Nanobody design against a fluoroacetyl-CoA-specific thioesterase-like protein

The target is a fluoroacetyl-CoA-specific thioesterase-like domain-containing protein from Actinomycetes, possibly just one domain of it. The binder is a 124-residue nanobody.

Target sequence: MVREDDCATRWGNDGLMVLSTPAMLGLMEQTCVEVLAPVLAAGEMTVGVGVTLTHAAVAGCGEPVAYRVALTVVGRDVDVDFTVVGPTGTVLGHGSHRRRVVDRAAFLRRLPPPTG

Starting design: QVQLQESGGGLVQAGDSLRLSCAASGRISSSFSLGWFRQAPGKEREFVAGIDGRDGSIHYADFVKGRFTISRDNVKNTVYLQMNSLKPEDTAVYYCAALRLYETPYGDVDLTYWGQGTQVTVSS

Structure prediction before any mutation:
Amino acid sequence: MVREDDCATRWGNDGLMVLSTPAMLGLMEQTCVEVLAPVLAAGEMTVGVGVTLTHAAVAGCGEPVAYRVALTVVGRDVDVDFTVVGPTGTVLGHGSHRRRVVDRAAFLRRLPPPTG
Amino acid sequence: QVQLQESGGGLVQAGDSLRLSCAASGRISSSFSLGWFRQAPGKEREFVAGIDGRDGSIHYADFVKGRFTISRDNVKNTVYLQMNSLKPEDTAVYYCAALRLYETPYGDVDLTYWGQGTQVTVSS
């Protein structure tokens, strides 16, 4: 479902209430994280390392949308192909995304300390 | 971390048999479909055999013609491919795959895991 928070007005497009490009990517990424979490080992997470998106059509706020996602896992590499469709089957967007399985503790040690 | 581990490949003579094994991690549950694919040099990866995770039905590619048998040990979470009467045309890298459909609030997700592959070479 397209929510007001996902619309272009939330992303700086006054008077335009449609599913935004950033929201389309965010919902895809959230879906990937949720599906992968139960199959990861304790202490593992995935991080995004790339994305492409073609935003082919618009959906208004409140319109139902669905993701069709194919996740392919080889070792630590996760390749994602996704399509976003509206209620009549119209392709609203499609693209690809890559994620990598990492150890959470090791990944956090590589971040710069908070400047705080 | 490896989720699917193939073993049992090697070099054999035409007419020989080989048994491939694929051990799935415990996080790859019995509800996953498990199967075998192969890829010869310069060819696309092609389906060989599979066991449906929901109903246990078994499917073979037409080229198998009764020569290969797939089986599954749910206790060991392992799928096997018994390959008999091997031909030089069977030379390929054999990949184990685990597949599951998830229904999420945002839509359907097809999740596929691939193993690293095991080489099977059949000399004439």
């Amino acid at each position: 479902m397209v929510r007001e928070d996902d619309c272009a007005t939330r992303w700086g497009n006054d008077g335009l209430m449609v599913l935004s490009t950033p929201a389309m990517l965010g919902l895809m990424e959230q879906t990937c994280v949720e599906v992968l979490a139960p199959v990861l080992a304790a202490g593992e997470m995935t991080v995004g390392v790339g994305v492409t998106l073609t935003h082919a059509a618009v959906a208004g706020c409140g319109e139902p949308v669905a993701y069709r996602v194919a996740l392919t896992v080889v070792g630590r590499d996760v390749d994602v192909d996704f399509t976003v469709v509206g209620p009549t089957g119209t392709v609203l967007g499609h693209g690809s995304h890559r994620r990598r399985v990492v150890d959470r503790a090791a990944f956090l040690r590589r971040l710069p300390p908070p400047t705080g | 971390q490896v989720q699917l581990q193939e073993s049992g490949g090697g070099l054999v003579q035409a007419g020989d048999s080989l048994r491939l094994s694929c051990a799935a991690s415990g996080r790859i549950s019995s509800s996953f479909s498990l199967g075998w694919f192969r890829q010869a040099p310069g060819k696309e990866r092609e389906f060989v055999a599979g066991i449906d995770g929901r109903d246990g039905s078994i499917h073979y590619a037409d080229f198998v013609k009764g020569r290969f048998t797939i089986s599954r040990d749910n206790v060991k979470n392992t799928v096997y491919l018994q390959m008999n009467s091997l031909k030089p045309e069977d030379t390929a890298v054999y990949y184990c795959a685990a597949l599951r459909l998830y229904e999420t609030p945002y839509g359907d997700v097809d999740l596929t895991y691939w193993g690293q592959g095991t080489q099977v070479t059949v000399s004439s």

Numbering runs sequentially along each chain and follows no antibody scheme. All structures and binding outcomes here are computed, and none has been tested by experiment.

In the starting design, the binder's CDR3 loop lies along a target strand, with backbone hydrogen bonds from binder residues 106, 108, 110, 112 and 114 to target Tyr67, Val69, Leu71 and Val73. The binder's Val109, Leu111 and Tyr113 rest on the greasy surface between that strand and a target helix bearing Val35 and Val39. Binder Tyr102 and Tyr106 also touch the helix, as do Arg27 and Phe32 of CDR1.

Each variant is compared with its parent, the best design up to that point. Residues belong to the binder unless marked as the target's.

1. Upon mutation of Tyr106 to Arg in CDR3, the complex is predicted to form more readily. The tyrosine side chain lies against target Leu27. Arginine keeps that contact and the backbone bond to target Tyr67, and on the target helix it also touches Gln30, hydrogen-bonds to Thr31 and forms a salt bridge with Glu34. A long, positive side chain seems well matched to this polar, acidic patch. The variant becomes the parent.

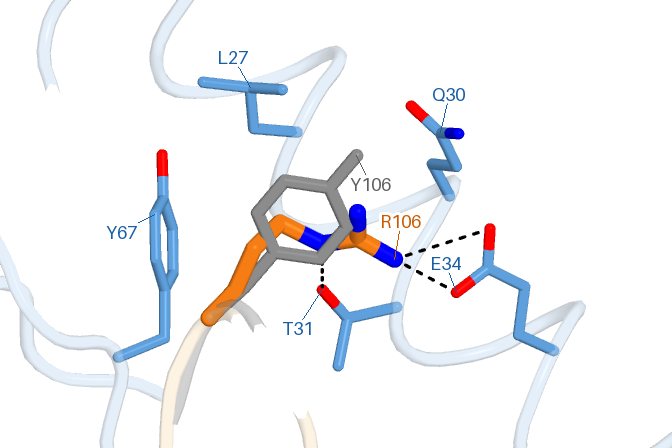
Tyr106 to Arg near target Leu27, Gln30, Thr31, Glu34 and Tyr67, with the old side chain gray, the new one orange and target residues blue. The close-ups each come from a single predicted structure, whose polar contacts are dashed; the text goes by what most predictions agree on, which may be fewer bonds.

2. For Gly107 to Thr, the predicted binding outlook is negative. Glycine only grazes target Tyr67, whereas threonine meets target Thr31, Tyr67 and Val69. However, neighboring Arg106 loses its links to target Gln30, Thr31 and Glu34, which probably outweighs the new packing. Gly107 stays.

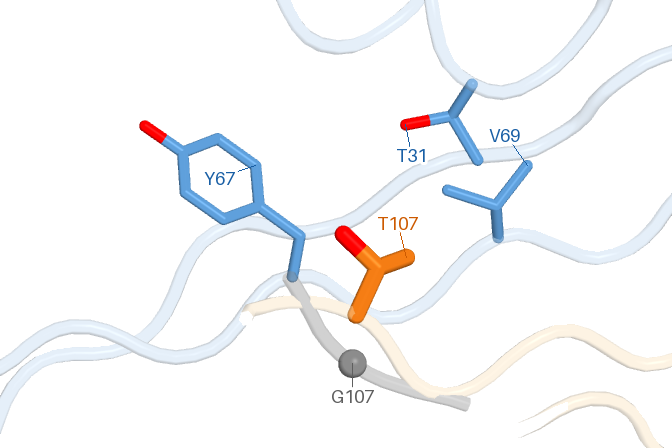
Gly107 to Thr beside target Thr31, Tyr67 and Val69.

3. Arg106 to Thr appears, in the model, to impair binding. The backbone bond to target Tyr67 survives, but all the side-chain contacts with the helix disappear. Threonine is presumably too short to reach them, and it has no charge to offer target Glu34. Arg106 stays.

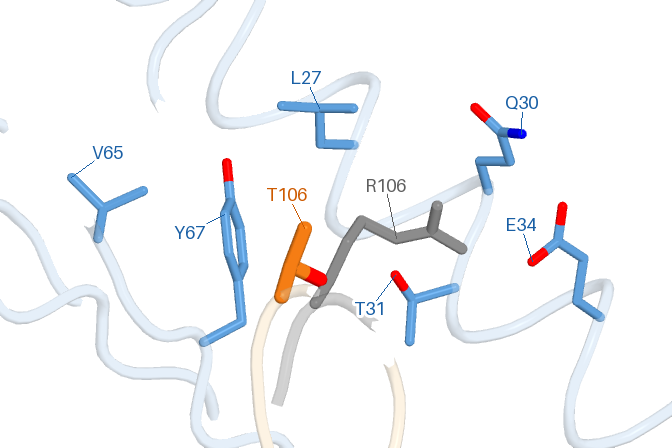
Arg106 to Thr with target Leu27, Gln30, Thr31, Glu34 and Tyr67.

4. With Gly107 changed to Val, the complex is expected to form less readily. Valine touches target Thr31 and Tyr67, and Arg106 again loses its hydrogen bond and salt bridge to the helix. Threonine and valine differ in polarity but share a branched shape, so bulk or backbone restriction is the likely problem. The parent is retained.

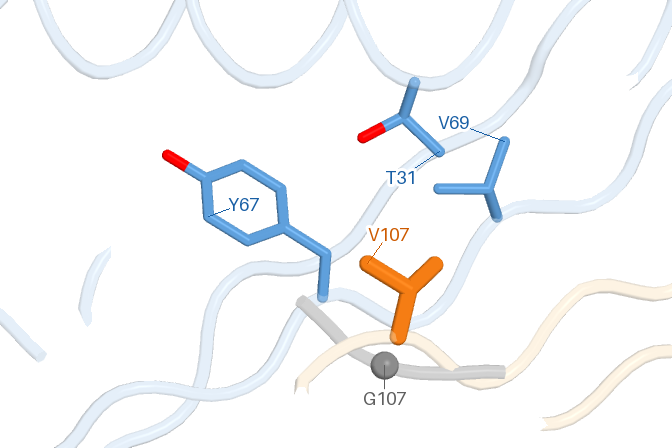
Gly107 to Val beside target Thr31, Tyr67 and Val69.

5. Combining Leu99 to Ile, Asp108 to Pro and Tyr113 to Met gives a positive predicted outlook. Residue 99 has no steady target contact in either form. Proline, which lacks an amide hydrogen, keeps the backbone bond to target Tyr67, loses the one to target Val69 and touches target Ala66. Methionine contacts target Val39 and Leu71, where tyrosine met Val39 and Val73. The pose also shifts, and this comparison cannot credit any one mutation. All three pass into the new parent.

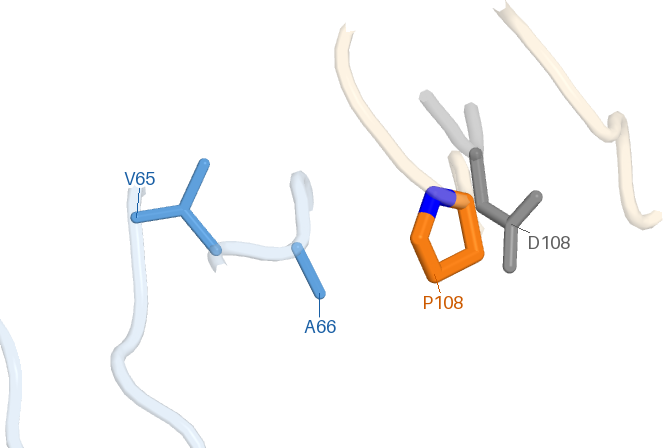
Asp108 to Pro near target Val65 and Ala66, with the old binder laid onto the new pose.

6. Phe32 to Leu, in CDR1, appears to weaken predicted binding. The ring rests on target Val39, while the smaller leucine makes no steady contact, and Arg27 loses its hold on the same valine. Reach seems to matter here as well as hydrophobicity. Phe32 stays.

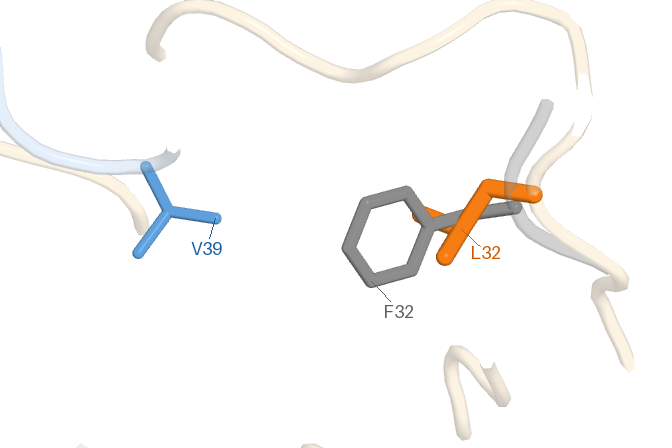
Phe32 to Leu next to target Val39.

7. Upon mutation of Tyr102 to Phe, the modelled complex forms about as readily as before. Both rings lie against target Val35, and phenylalanine also touches target Pro38. The hydroxyl therefore seems dispensable. With no clear gain, the parent stands.

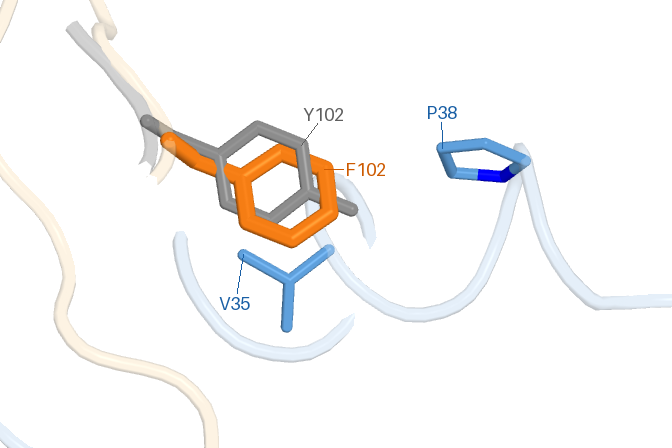
Tyr102 to Phe beside target Val35 and Pro38.

8. For Thr104 to Ser, the computed outlook is neutral. Either side chain only brushes target Glu34, so removing a methyl group probably costs little at this edge of the interface. The mutation is not kept.

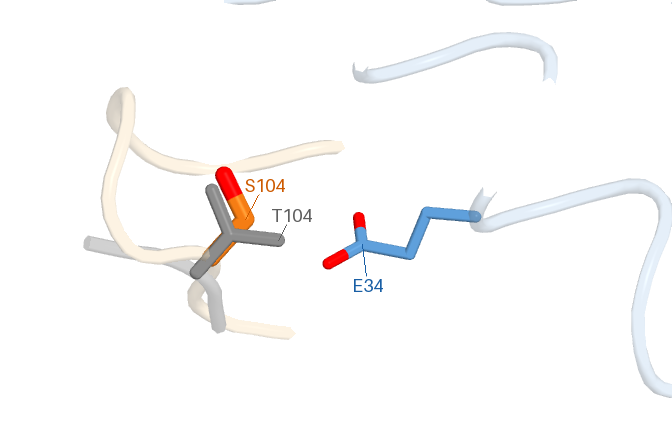
Thr104 to Ser near target Glu34.

9. Met113 to Asn appears to impair predicted binding severely. Methionine sits against target Val39 and Leu71, but the variant cannot be placed on the target reliably. A short polar amide is probably a poor partner for these nonpolar side chains. Met113 stays.

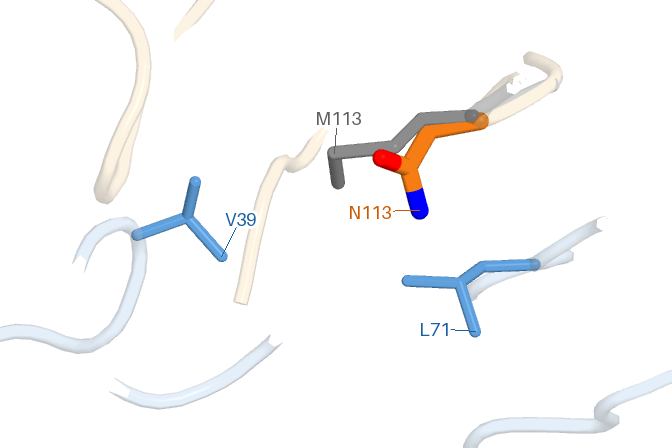
Met113 to Asn near target Val39 and Leu71, with the variant laid onto the parent's pose.

10. When Val109 is changed to Trp, the complex is predicted to form less readily. Valine touches target Thr31, Val35, Tyr67 and Val69, and tryptophan adds target Met28, Cys32 and Leu71. Some backbone bonds to the strand return, while the binder's N-terminus loses its contacts. The large ring may be awkward to accommodate, though the contacts do not clearly explain the result. Val109 stays.

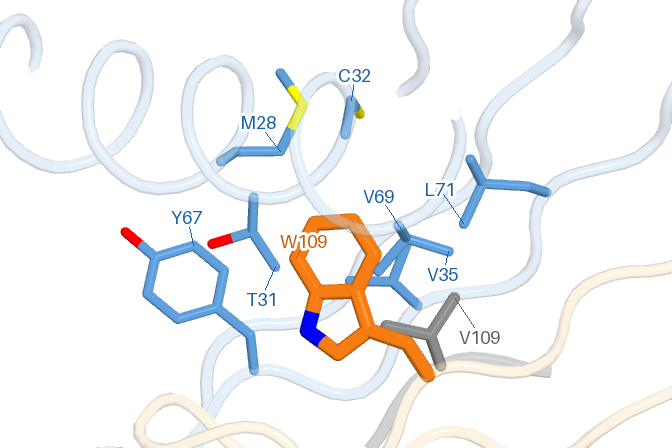
Val109 to Trp among target Met28, Thr31, Cys32, Val35, Tyr67, Val69 and Leu71, with the old binder laid onto the new pose.

11. Together, Arg106 to Tyr, Asp110 to Gly and Leu111 to Gln have a strongly negative predicted outlook. No dependable pose emerges. The mutations remove the charge that pairs with target Glu34, loosen a strand-pairing segment and put a polar group where leucine meets target Val35, Val69 and Leu71. Their shares of the loss cannot be separated, and none is kept.

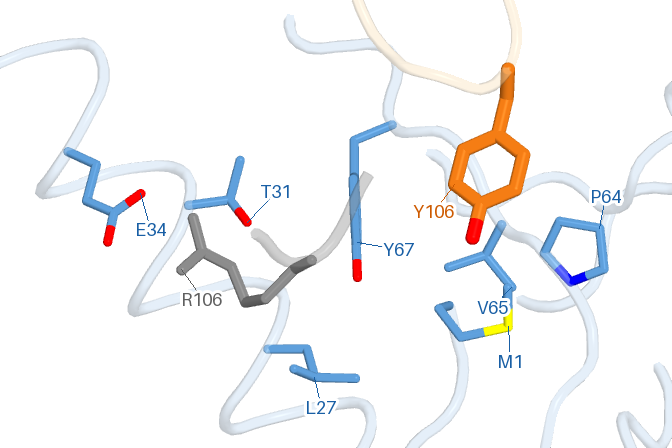
Arg106 to Tyr near target Leu27, Thr31, Glu34 and Tyr67, with the variant laid onto the parent's pose.

12. Leu111 to Tyr appears, by prediction, to harm binding greatly. Tyrosine still touches target Val35 and Leu71 but loses target Val69, and contacts at the binder's N-terminus fall away. A rigid ring with a polar tip may fit poorly between helix and strand, although these changes hardly account for so large a drop. Leu111 stays.

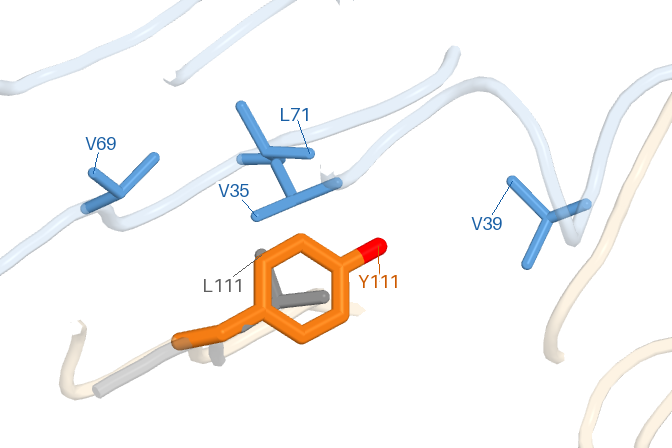
Leu111 to Tyr among target Val35, Val39, Val69 and Leu71.

13. Upon reverting Met113 to Tyr, the complex is expected to form less readily. Tyrosine keeps target Val39 and Leu71 and adds target Val73, but Arg27 and Ile28 of CDR1 lose contacts with target Val39. Flexible methionine may share this surface with CDR1 more easily, which suggests it contributed to the gain in variant 5. The parent is unchanged.

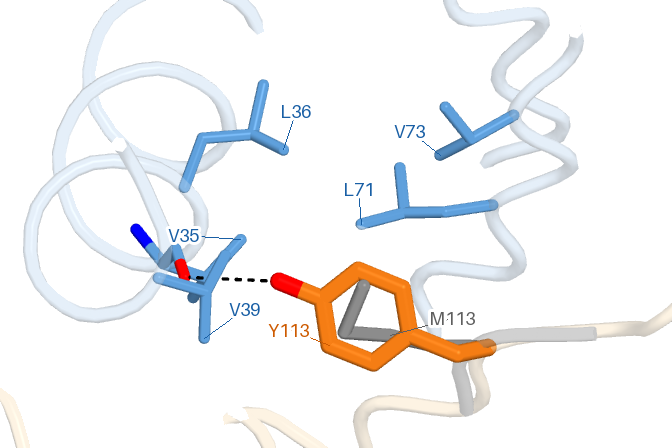
Met113 to Tyr among target Val35, Leu36, Val39, Leu71 and Val73.

14. For Leu111 to Gly, the modelled outlook is negative. Glycine only skims target Val35 and Val69 and no longer reaches target Leu71. Tyr102 gains a hydrogen bond to target Glu34, but this seems not to repay the lost hydrophobic packing. The mutation is dropped.

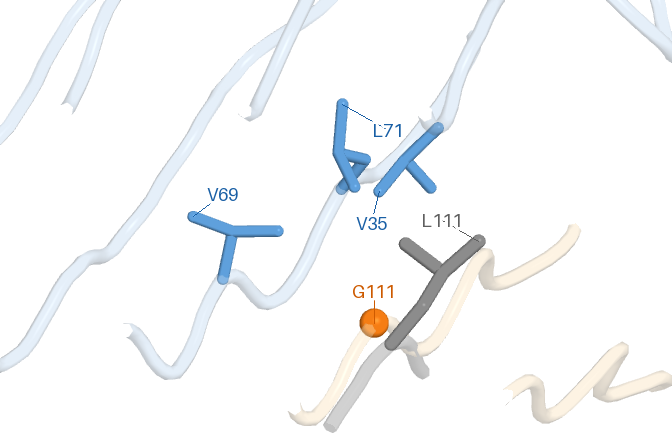
Leu111 to Gly near target Val35, Val69 and Leu71.

15. Leu111 to Asn appears to reduce predicted binding. Asparagine is close to leucine in size, yet of leucine's target partners it keeps only Val35, losing Val69 and Leu71. Taken with tyrosine and glycine, this suggests the site needs both moderate size and nonpolar character. Leu111 stays.

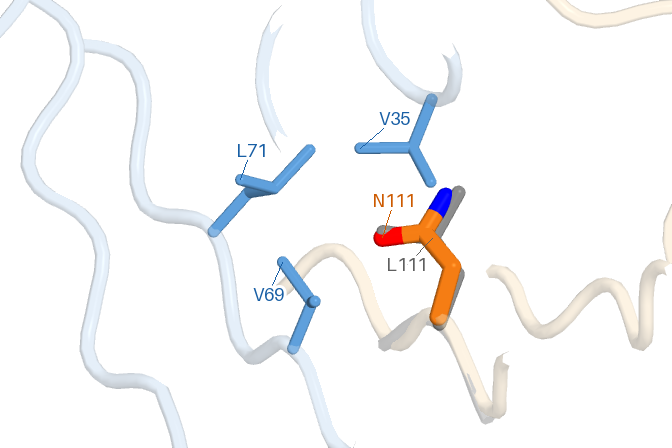
Leu111 to Asn near target Val35, Val69 and Leu71.

16. With Phe32 to Ser, Tyr102 to Glu and Met113 to Gly together, the complex is predicted to form far less readily. The variant finds no trustworthy placement. In the parent, these side chains cover target Val39, Val35 and Leu71, and all the replacements are polar or tiny. Lost hydrophobic packing is a plausible cause, but no single mutation can be blamed. The parent stands.

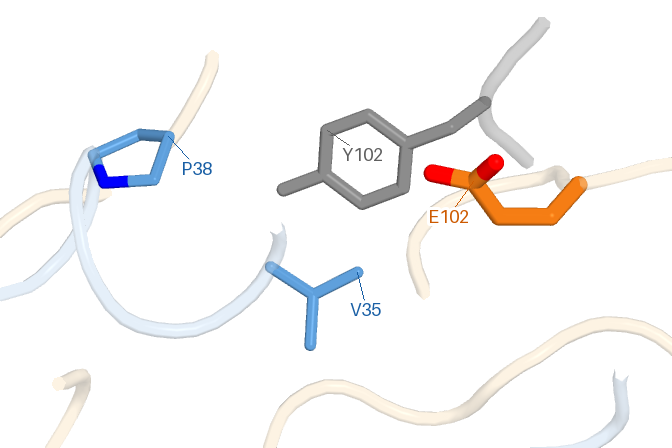
Tyr102 to Glu near target Val35 and Pro38, with the variant laid onto the parent's pose.

17. For Asp110 to Thr, the predicted outlook is positive. Aspartate touches target Arg68 and makes backbone bonds to target Tyr67 and Val69. With threonine the pose shifts, and those bonds go to target Val69 and Leu71, as in the starting design. Arg106 regains its backbone bond to target Tyr67, and Pro108 now touches target Arg68. Threonine's preference for extended strands may help this pairing. The variant becomes the parent.

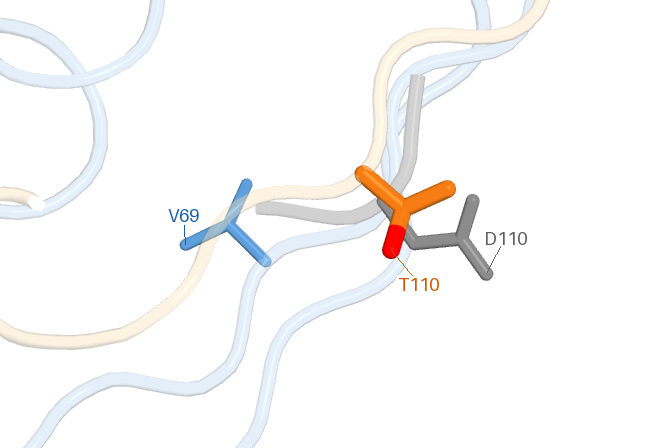
Asp110 to Thr by target Val69, with the old binder laid onto the new pose.

18. Pro108 to Met appears to have little effect on computed binding. Methionine gives up proline's contact with target Arg68, keeps the backbone bond to target Val69 and adds one to target Tyr67. The exchange seems roughly even, so proline is probably not essential. Pro108 is retained.

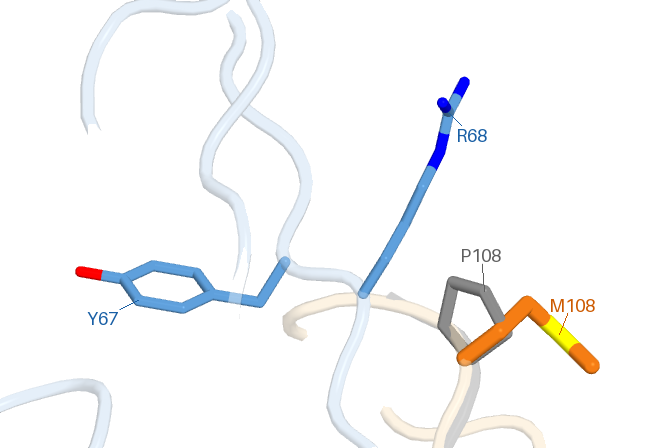
Pro108 to Met beside target Tyr67 and Arg68.

19. Upon combining Arg106 to Ile, Pro108 to Asp and Met113 to Tyr, the modelled complex forms far less readily. Isoleucine touches target Leu27, Thr31 and Tyr67 but loses arginine's side-chain hydrogen bond and salt bridge. Aspartate trades the contact with target Arg68 for a backbone bond to target Tyr67, and tyrosine meets the same target residues as methionine, Val39 and Val73. Variants 3 and 13 make positions 106 and 113 the likely causes, without proving it. None of the mutations is kept.

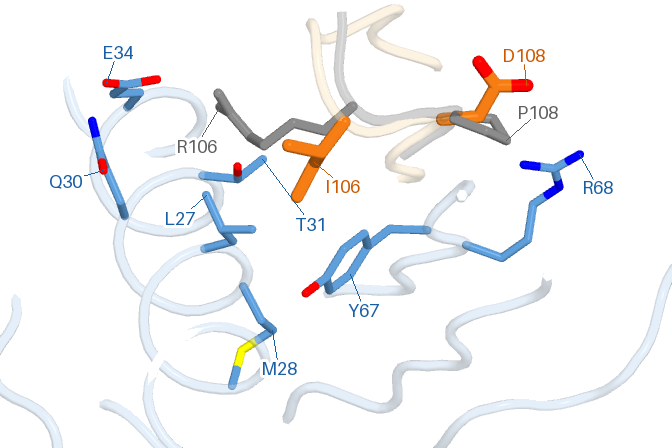
Arg106 to Ile and Pro108 to Asp near target Leu27, Gln30, Thr31, Glu34, Tyr67 and Arg68.

The best design overall is variant 17, which carries Leu99 to Ile, Tyr106 to Arg, Asp108 to Pro, Asp110 to Thr and Tyr113 to Met. It is predicted to bind far better than the starting design, and its interface is modelled with confidence.

Final design: QVQLQESGGGLVQAGDSLRLSCAASGRISSSFSLGWFRQAPGKEREFVAGIDGRDGSIHYADFVKGRFTISRDNVKNTVYLQMNSLKPEDTAVYYCAAIRLYETPRGPVTLTMWGQGTQVTVSS

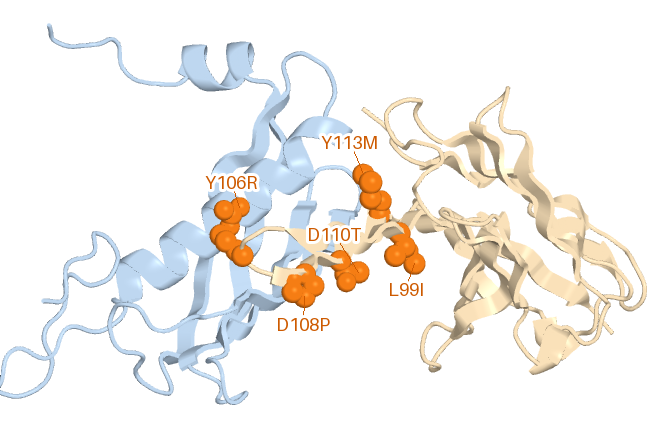
The whole final complex, with the target pale blue, the binder pale orange and side chains that differ from the start as orange spheres.

For this target, the predictions favor an extended CDR3 whose backbone pairs with the target strand from Tyr67 to Val73, with Thr preferred to Asp at binder position 110. They favor Arg at 106, reaching target Thr31 and Glu34, and Gly beside it at 107. The surface formed by target Val35, Val39, Val69, Leu71 and Val73 is best served by moderate aliphatic side chains, namely Val109, Leu111 and Met113, flanked by Phe32 and an aromatic ring at 102. Positions 104 and 108 tolerate the alternatives tried.

The predictions disfavor losing the charge at 106, branched residues at 107, a shorter side chain at 32, large rings at 109, 111 or 113, and polar or tiny residues on the hydrophobic surface. Added contacts alone are a poor guide, since several variants gain them locally while losing others elsewhere.